Scientist: The most distinctive residue at this site is a target phenylalanine, whose ring is surrounded by side chains from two binder helices. The target is a bacterial toxin 43 domain-containing protein from Burkholderiaceae, possibly just one domain of it, and the design is a 67-residue minibinder.

The target sequence is: MLPRPAAPTFSGSGPVPGVIAITDSTSVGALKNYYPSGGGIEFVYDPTTNTFAVGAPKVGLFDGSPHQKLAQSIGANDQNIVGGTFSRAADGSIATTENSGHYGQNWTPQIANQFQKWLSDRVGVPVNHQPWGSK

The starting binder is: EALAIVEAMLAGRMSPEEAMRRLDALERRGRITNIEKDEIYKLLIERGKEAEFMRSAEAYKRRRRAR

This is the structural model for those sequences.
Amino acid sequence: MLPRPAAPTFSGSGPVPGVIAITDSTSVGALKNYYPSGGGIEFVYDPTTNTFAVGAPKVGLFDGSPHQKLAQSIGANDQNIVGGTFSRAADGSIATTENSGHYGQNWTPQIANQFQKWLSDRVGVPVNHQPWGSK
Amino acid sequence: EALAIVEAMLAGRMSPEEAMRRLDALERRGRITNIEKDEIYKLLIERGKEAEFMRSAEAYKRRRRAR
Repeated sequence: MLPRPAAPTFSGSGPVPGVIAITDSTSVGALKNYYPSGGGIEFVYDPTTNTFAVGAPKVGLFDGSPHQKLAQSIGANDQNIVGGTFSRAADGSIATTENSGHYGQNWTPQIANQFQKWLSDRVGVPVNHQPWGSK
Repeated sequence: EALAIVEAMLAGRMSPEEAMRRLDALERRGRITNIEKDEIYKLLIERGKEAEFMRSAEAYKRRRRAR
């Protein structure tokens, strides 16, 4: 609270509070240890760049969706990205869905397969992806 | 609770102005989770009402600033 960042102007390419972002070149340690509470948390994935972001960024209800804020945090536009929810099982495996109002319709079987393989390789645990729509 | 307010508004059981007021109160108290915010936007998109919701929200924000 007392120290306030004076320098960073975030435009979708630096750290965003509440968001873990992973690419092919980033450390994955924060994600390996990330067990969000509750039934899950939002993520987005850009399949053209293998860029993944998960977390609970601050966004006002009247300013857009948390999925949109996550997409902005990695510099993606609405047409290139998929989204869903992310949770961790007790055995350490990752469970994902395609449940996103803004980005759920962009999934294809090819993107889902790419995402599962990429994320599991990066984190070192199985990824169990559920290709079902909104509940 | 927030999703139920949006459902009532879309069904015509609650005016947009009342809905925005109630939603804003919940938001200010930190009572709307990110998951619930995404469920609200999913419902709005499914019903084709996202643009209308954003216009109502902008009108409400202007009235709130004027107070």

Colleague: That phenylalanine is the target's F62. Each effect rests on how a structure prediction rates the interface, so structures and outcomes are computed, not measured. Every trial makes substitutions in the best binder so far, the template, and is compared with it.

Scientist: The first trial is D38T/E39Q/K42T, in binder helix 3. D38 hydrogen-bonds to the target's H67, while E39 and K42 bond to its N99. What happens?

Colleague: It ranks far lower. The model cannot place the binder with confidence, so the new contacts are unknown. Threonine may be too short for the bonds that D38 and K42 make, but the three substitutions cannot be separated here.

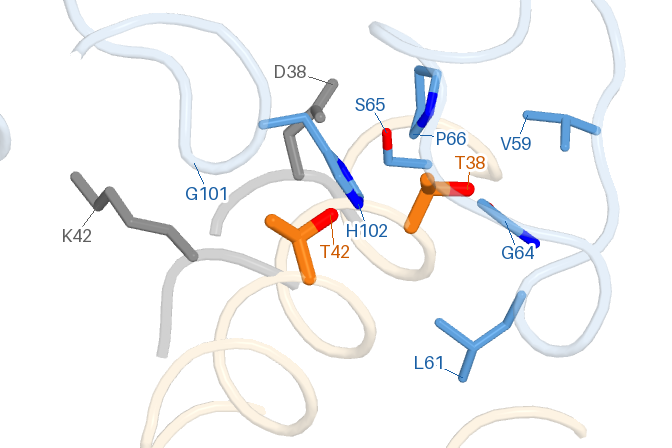
D38T and K42T laid onto the earlier pose near target P66, G101 and H102, with old side chains gray, new ones orange and target residues blue. These views use one predicted model apiece and draw its polar contacts as dashes; a bond that most other predictions lack is treated as absent in the text.

Scientist: What about L23Y/K37L? L23, in helix 2, rests against the target's L61 and F62. K37 lies along its L61 and P66 and bonds to its V59 backbone.

Colleague: This ranks far lower. Y23 keeps only F62, and L37 touches V59 and P66 but cannot donate a side-chain hydrogen bond. Both leave the target's L61, as does binder I40, which probably contributes.

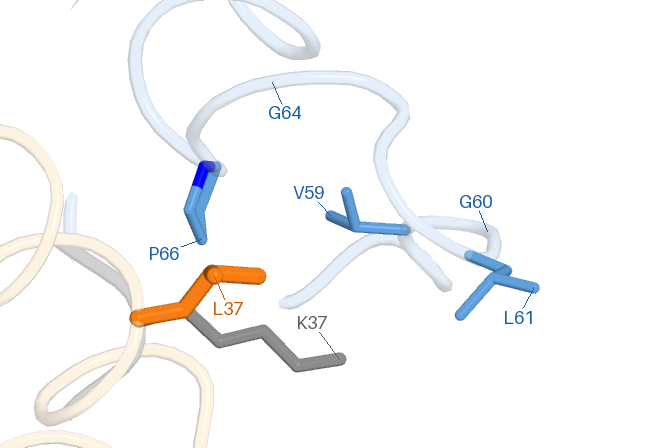
K37L beside target V59, L61 and P66.

Scientist: And E27D/E39Q/Y41F? E27 touches the target's G60 and bonds to its L61 backbone, and E39 bonds to its N99. Y41 bonds to the target backbone at L61 and G64 and lies against G64, S65 and H102.

Colleague: The variant ranks higher and becomes the template. D27 keeps the L61 bond with a shorter chain, Q39 has no stable contact, and F41 lies against L61, G64, S65 and H102. Binder F53 also reaches L61. Better packing there may offset the lost bonds, though no single substitution can be credited. Since E39Q is tolerated here, the threonines look more suspect in the first trial.

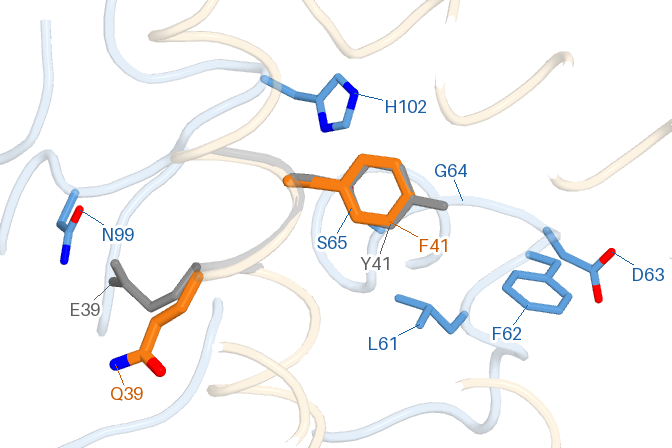
Y41F and E39Q with target L61, G64, N99 and H102.

Scientist: Next is K42A/E50N. K42 bonds to the target's N99 and touches G101, while E50, in helix 4, bonds to its H102.

Colleague: That pair ranks lower. A42 only grazes G101, and N50 only grazes H102. Both hydrogen bonds are gone, presumably because the shorter side chains cannot span the gap.

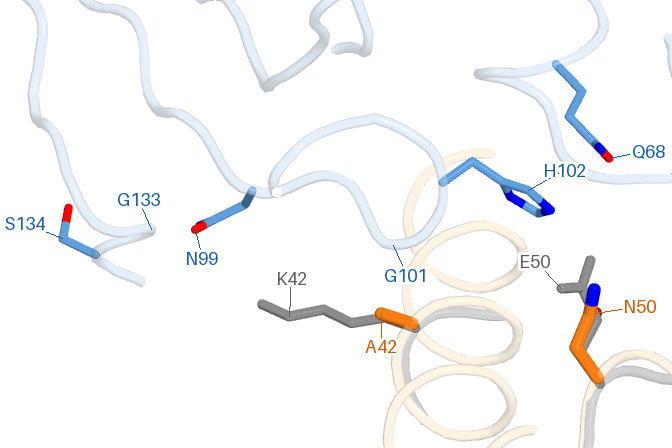
K42A and E50N near target N99, G101 and H102.

Scientist: How does N34V/K37V fare? N34 and K37 bond to the target backbone at P57 and V59 respectively, and both touch its P66.

Colleague: Far lower in rank. The binder moves, V34 has no lasting contact, and V37 just brushes the target's V59. Binder D27 and I35 lose their bonds too. This target loop seems to need hydrogen-bond donors, which valine side chains lack.

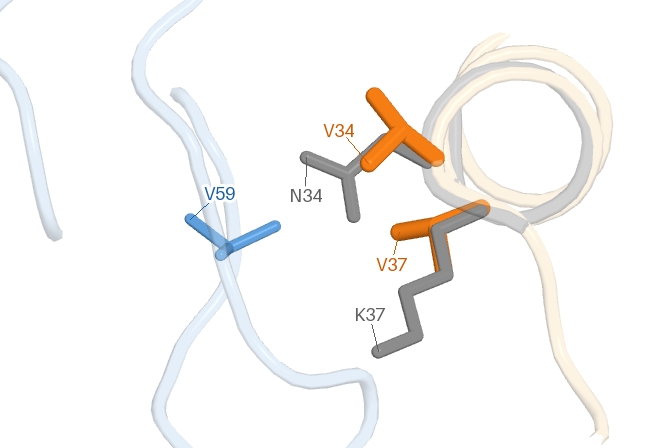
K37V and N34V near target V59, with the old binder laid onto the new pose.

Scientist: Consider D24F/E50Y. D24 touches the target's F62, and E50 has its bond to H102.

Colleague: It ranks lower. F24 still touches F62, and Y50 lies against H102 but bonds to the target's Q68 instead. A carboxylate may suit the histidine better, although burying F62 against another ring could have its own cost.

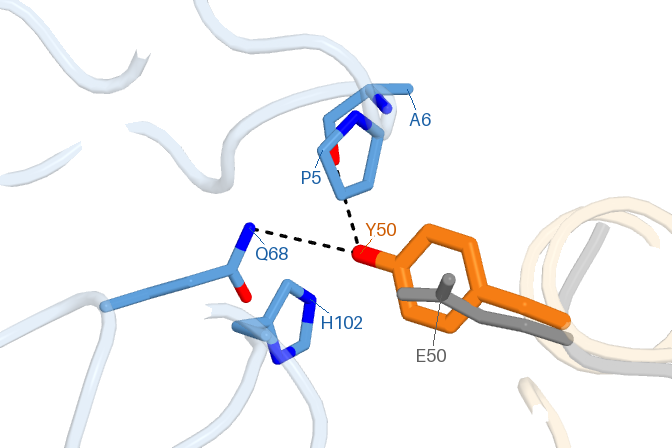
E50Y with target Q68 and H102.

Scientist: What of F41Y/E46N? F41 lies against the target's L61, G64, S65 and H102, and E46, also in helix 3, has no stable contact.

Colleague: This one ranks higher, so it is the new template, retaining D27 and Q39. Y41 keeps the ring's contacts and regains the backbone bonds to L61 and G64, while N46 brushes the target's K135. The restored hydroxyl is a plausible reason, but N46 may contribute.

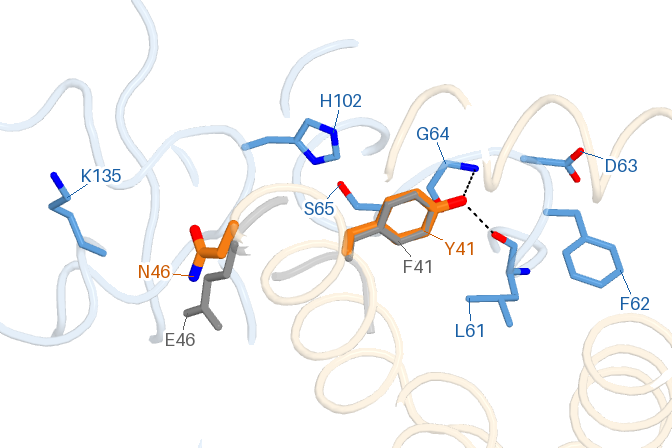
F41Y and E46N with target L61, G64, H102 and K135.

Scientist: Then K42R/E50Y. In this template, K42 bonds to the target's N99 and also to its backbone at G133 and K135. E50 still bonds to H102.

Colleague: The result ranks lower. R42 keeps N99 and G101 but loses the backbone bonds, and Y50 again bonds to Q68 instead of H102. Lysine's compact tip may fit the end of the target chain better than arginine's broad one, though Y50 could equally explain the drop.

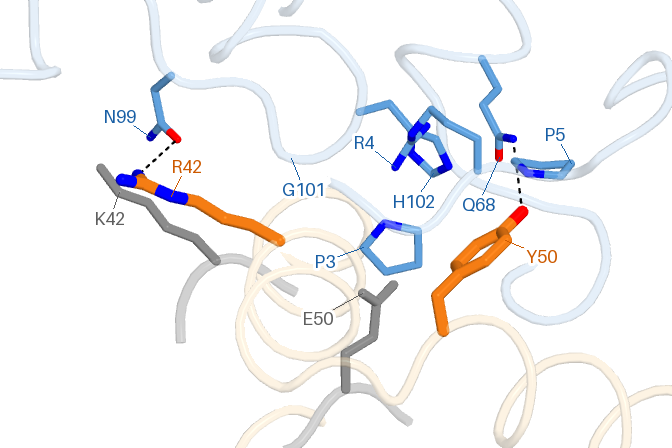
K42R and E50Y near target Q68, N99 and H102.

Scientist: And F53M/K61V, in helix 4? F53 touches the target's L61 and F62. Binder K61 touches F62 and forms a salt bridge with the target's D63.

Colleague: It ranks about the same, and the template stays. M53 and V61 only skim F62, but binder M54 now settles against it, perhaps compensating. The salt bridge appears dispensable in this setting.

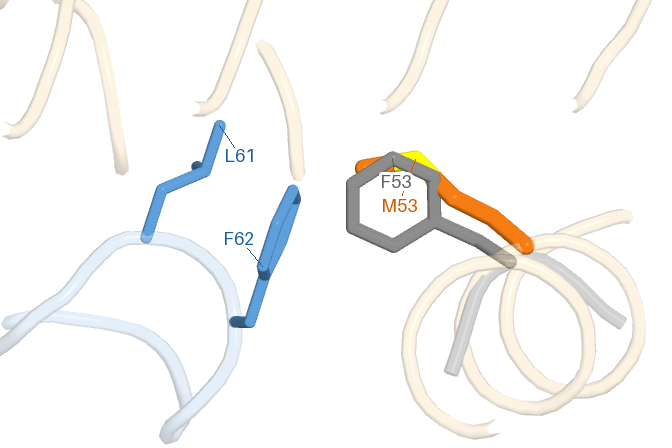
F53M beside target L61 and F62.

Scientist: What does M20V/K42E do? M20, in helix 2, touches the target's F62, and K42 bonds to its N99, G133 and K135.

Colleague: It ranks far lower. V20 still reaches F62, whereas E42 on the binder touches G101 and makes none of lysine's bonds. A carboxylate cannot donate to backbone oxygens, so the charge reversal is the likelier cause.

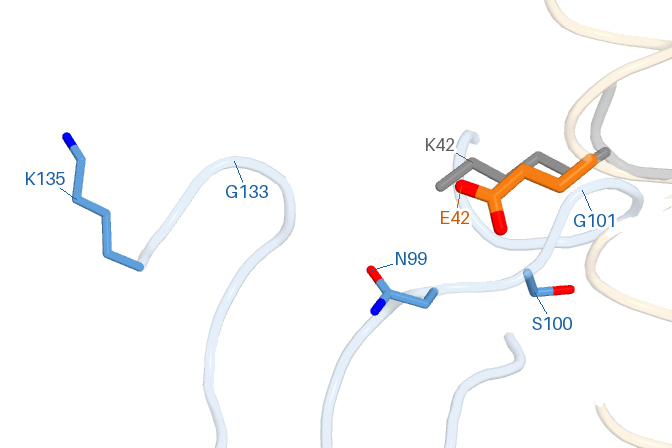
K42E with target N99, G101, G133 and K135.

Scientist: Take K37Y/Y41D/Y60F. K37 bonds to the target's V59 backbone, Y41 to its L61 and G64, and Y60 rests against its F62.

Colleague: The rank is far lower. The binder docks differently, with Y37 against the target's K58 and L61, and F60 without a lasting contact. D41 ends up near the target's E42, a like charge. Losing both the central ring and the backbone bonds probably undoes the original fit.

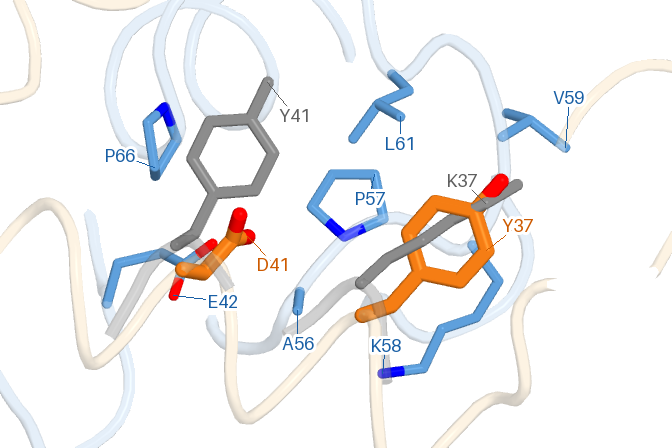
Y41D and K37Y near target E42, K58 and L61, with the old binder laid onto the new pose.

Scientist: How about I35E/D38Q? I35 touches the target's I41 and E42, and its backbone bonds to E42. D38 sits near that same acid and bonds to H67, at both side chain and backbone.

Colleague: That ranks far lower. The binder slides, E35 has no stable contact, and Q38 bonds to the target's P57 backbone instead. Removing the like charge at 38 may not repay the lost H67 bonds, and E35 puts an acid where isoleucine met E42.

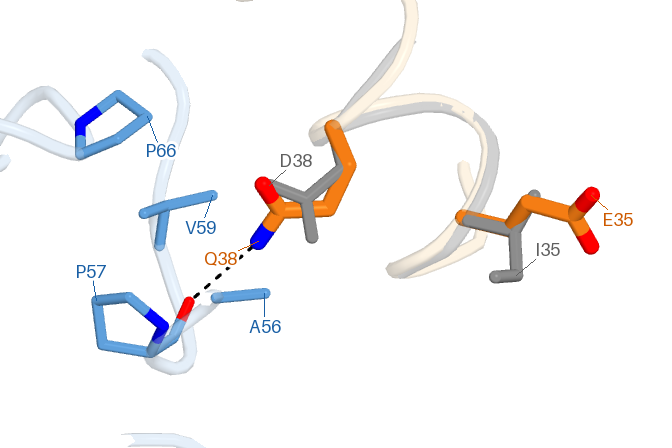
D38Q and I35E near target P57 and P66, with the old binder laid onto the new pose.

Scientist: Next, L23I/N34K. L23 touches the target's L61 and F62, and N34 bonds to its P57 backbone.

Colleague: This too ranks far lower. I23 keeps both contacts, and K34 gains a salt bridge with the target's E42. However, the P57 bond goes, binder I35 loses E42, and D38 loses the H67 backbone. The new ion pair seems to disrupt more than it supplies.

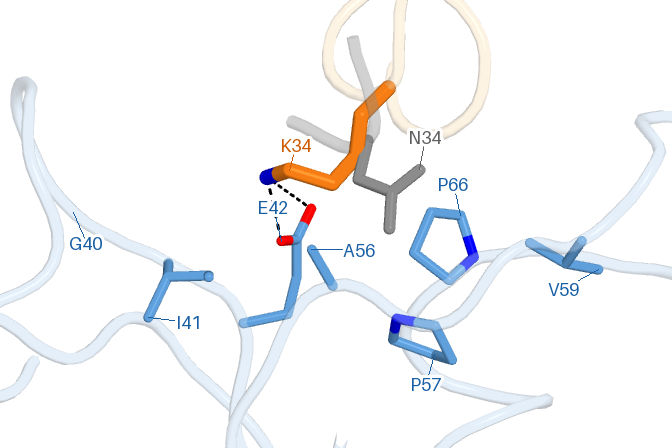
N34K with target E42, P57 and P66.

Scientist: And I32T/F53V? I32, in a binder loop, just brushes the target's L61, while F53 touches L61 and F62.

Colleague: It ranks far lower. Neither new residue holds a contact, and binder I40 loses L61 as well. Methionine at 53 was tolerated, so valine may be too short, or the polar T32 may loosen the packing around L61.

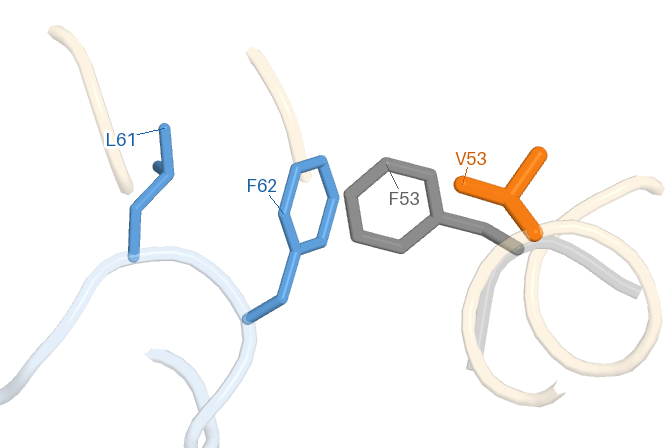
F53V beside target L61 and F62.

Scientist: What about D27Y/I35E/I45Y? D27 bonds to the target's L61 backbone, I35 touches its I41 and E42, and I45 lies against its G101 and H102.

Colleague: The combination ranks far lower. Y27 touches G60 and L61 without the bond, and E35 hardly reaches E42. Y45 keeps its neighbours and adds a bond to the target's Q105, but binder Y41 loses H102, and K37 and I40 lose L61. The larger rings may crowd the interface, with E35 another suspect.

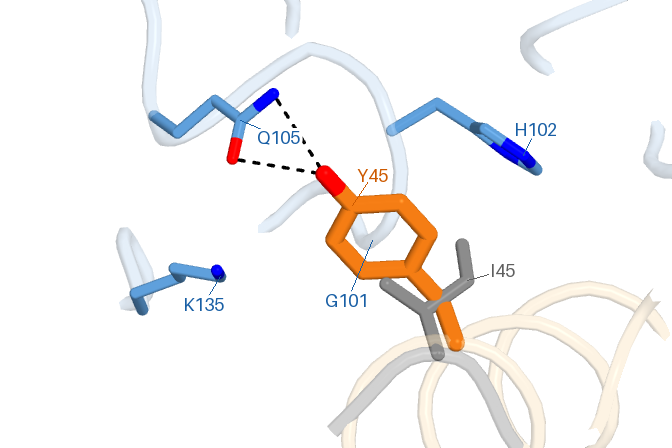
I45Y with target G101, H102 and Q105.

Scientist: Then D27E/Y60W. D27 has that L61 bond, and Y60 rests against the target's F62.

Colleague: Far lower again in rank. The binder shifts, neither new residue keeps a contact, and K42 loses its bonds to the target's G133 and K135. Glutamate at 27 made the L61 bond in the starting design, so the bulky tryptophan is the more likely disturbance.

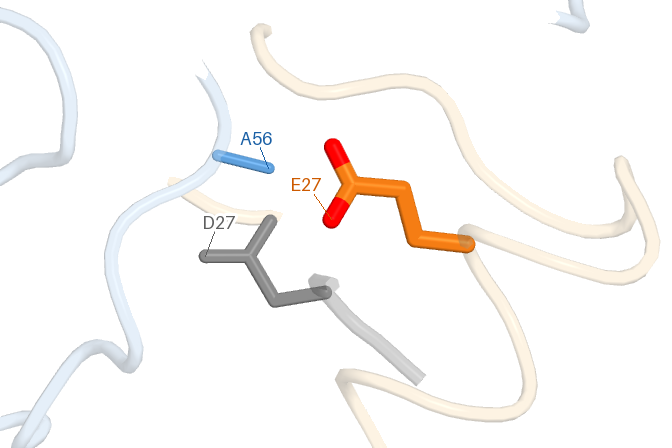
D27E near target A56, with the old binder laid onto the new pose.

Scientist: How does D27L/D38E do? D27 bonds to the target's L61 backbone, and D38 bonds to its H67 while touching E42 and P66.

Colleague: It ranks far lower. E38 keeps all of aspartate's contacts, but binder I35 loses the target's E42, perhaps displaced by the longer acid. L27 touches G60 and L61 yet cannot accept the backbone bond. Either could matter.

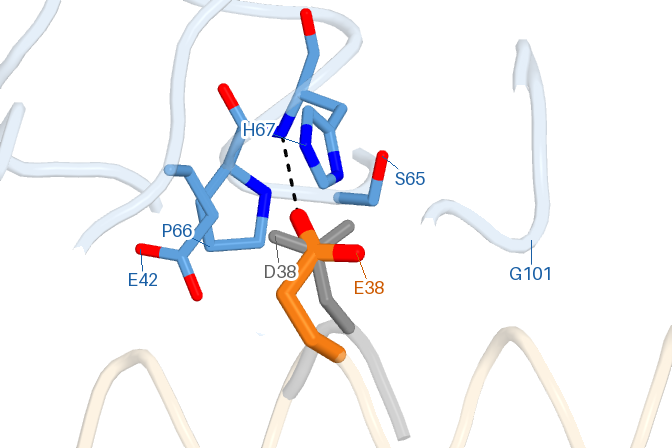
D38E with target E42, P66 and H67.

Scientist: And D38L/I40L/M54L? D38 bonds to the target's H67, I40 touches its L61, and M54 skims its F62, D63 and G64.

Colleague: This ranks far lower. The binder is displaced, with L38 against the target's A56, V59 and P66, L40 scarcely reaching L61, and L54 against H102. Leucine cannot make the H67 bonds, which plausibly help hold helix 3 in register.

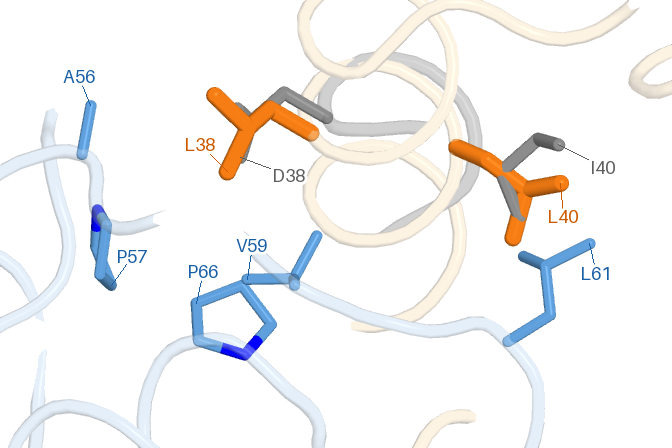
D38L and I40L near target V59, L61 and P66, with the old binder laid onto the new pose.

Scientist: What about D27E/I35E/K42R? D27 bonds to the target's L61, I35 touches its I41 and E42, and K42 bonds to its N99, G133 and K135.

Colleague: The variant ranks far lower. E27 touches only G60, E35 hardly meets E42, and R42 keeps N99 but loses the backbone bonds. Binder D38 also loses the H67 backbone. The drop may reflect these losses adding up across the site.

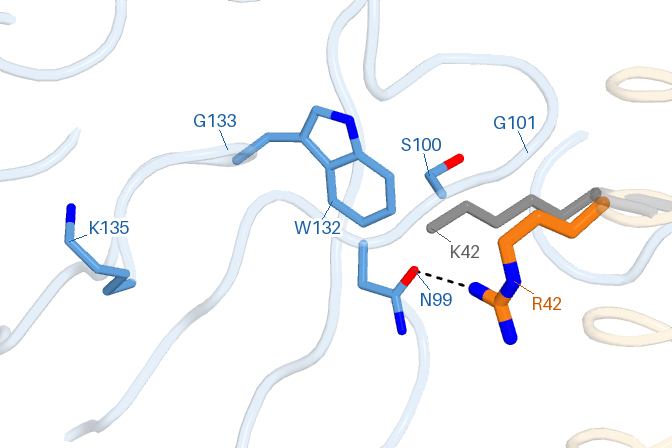
K42R with target N99, G133 and K135.

Scientist: Which design is best overall?

Colleague: The template from the seventh trial, which differs from the start by E27D/E39Q/E46N. It ranks higher than the starting binder and has a confidently predicted interface, though whether it really binds is unknown.

Its sequence is: EALAIVEAMLAGRMSPEEAMRRLDALDRRGRITNIEKDQIYKLLINRGKEAEFMRSAEAYKRRRRAR

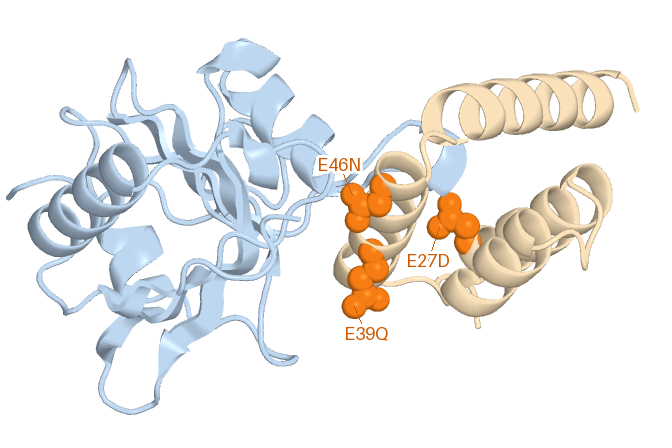
The final complex, with the target pale blue, the binder pale orange and the side chains that differ from the start as orange spheres.

Scientist: So what does this target want from a binder?

Colleague: The predictions favor hydrophobic packing around the target's L61 and F62, from binder M20, L23, I40, F53 and Y60, with some latitude at 53 and 61. They also favor polar side chains that reach the target's backbone: D27 to L61, N34 to P57, K37 to V59, D38 to H67, and K42 to G133 and K135. Position 41 suits an aromatic ring, with tyrosine in the best design. Isoleucine at 35 meets the target's E42, and I45 and E50 meet its H102.

Because substitutions come in groups, individual blame is an inference. Still, the predictions disfavor hydrophobic replacements for those polar residues, an acid at 35, 41 or 42, any replacement tried for D38 or K42, and larger rings at 23, 45 or 60. A new salt bridge or hydrogen bond is no predicted gain when it comes with the loss of the existing backbone bonds.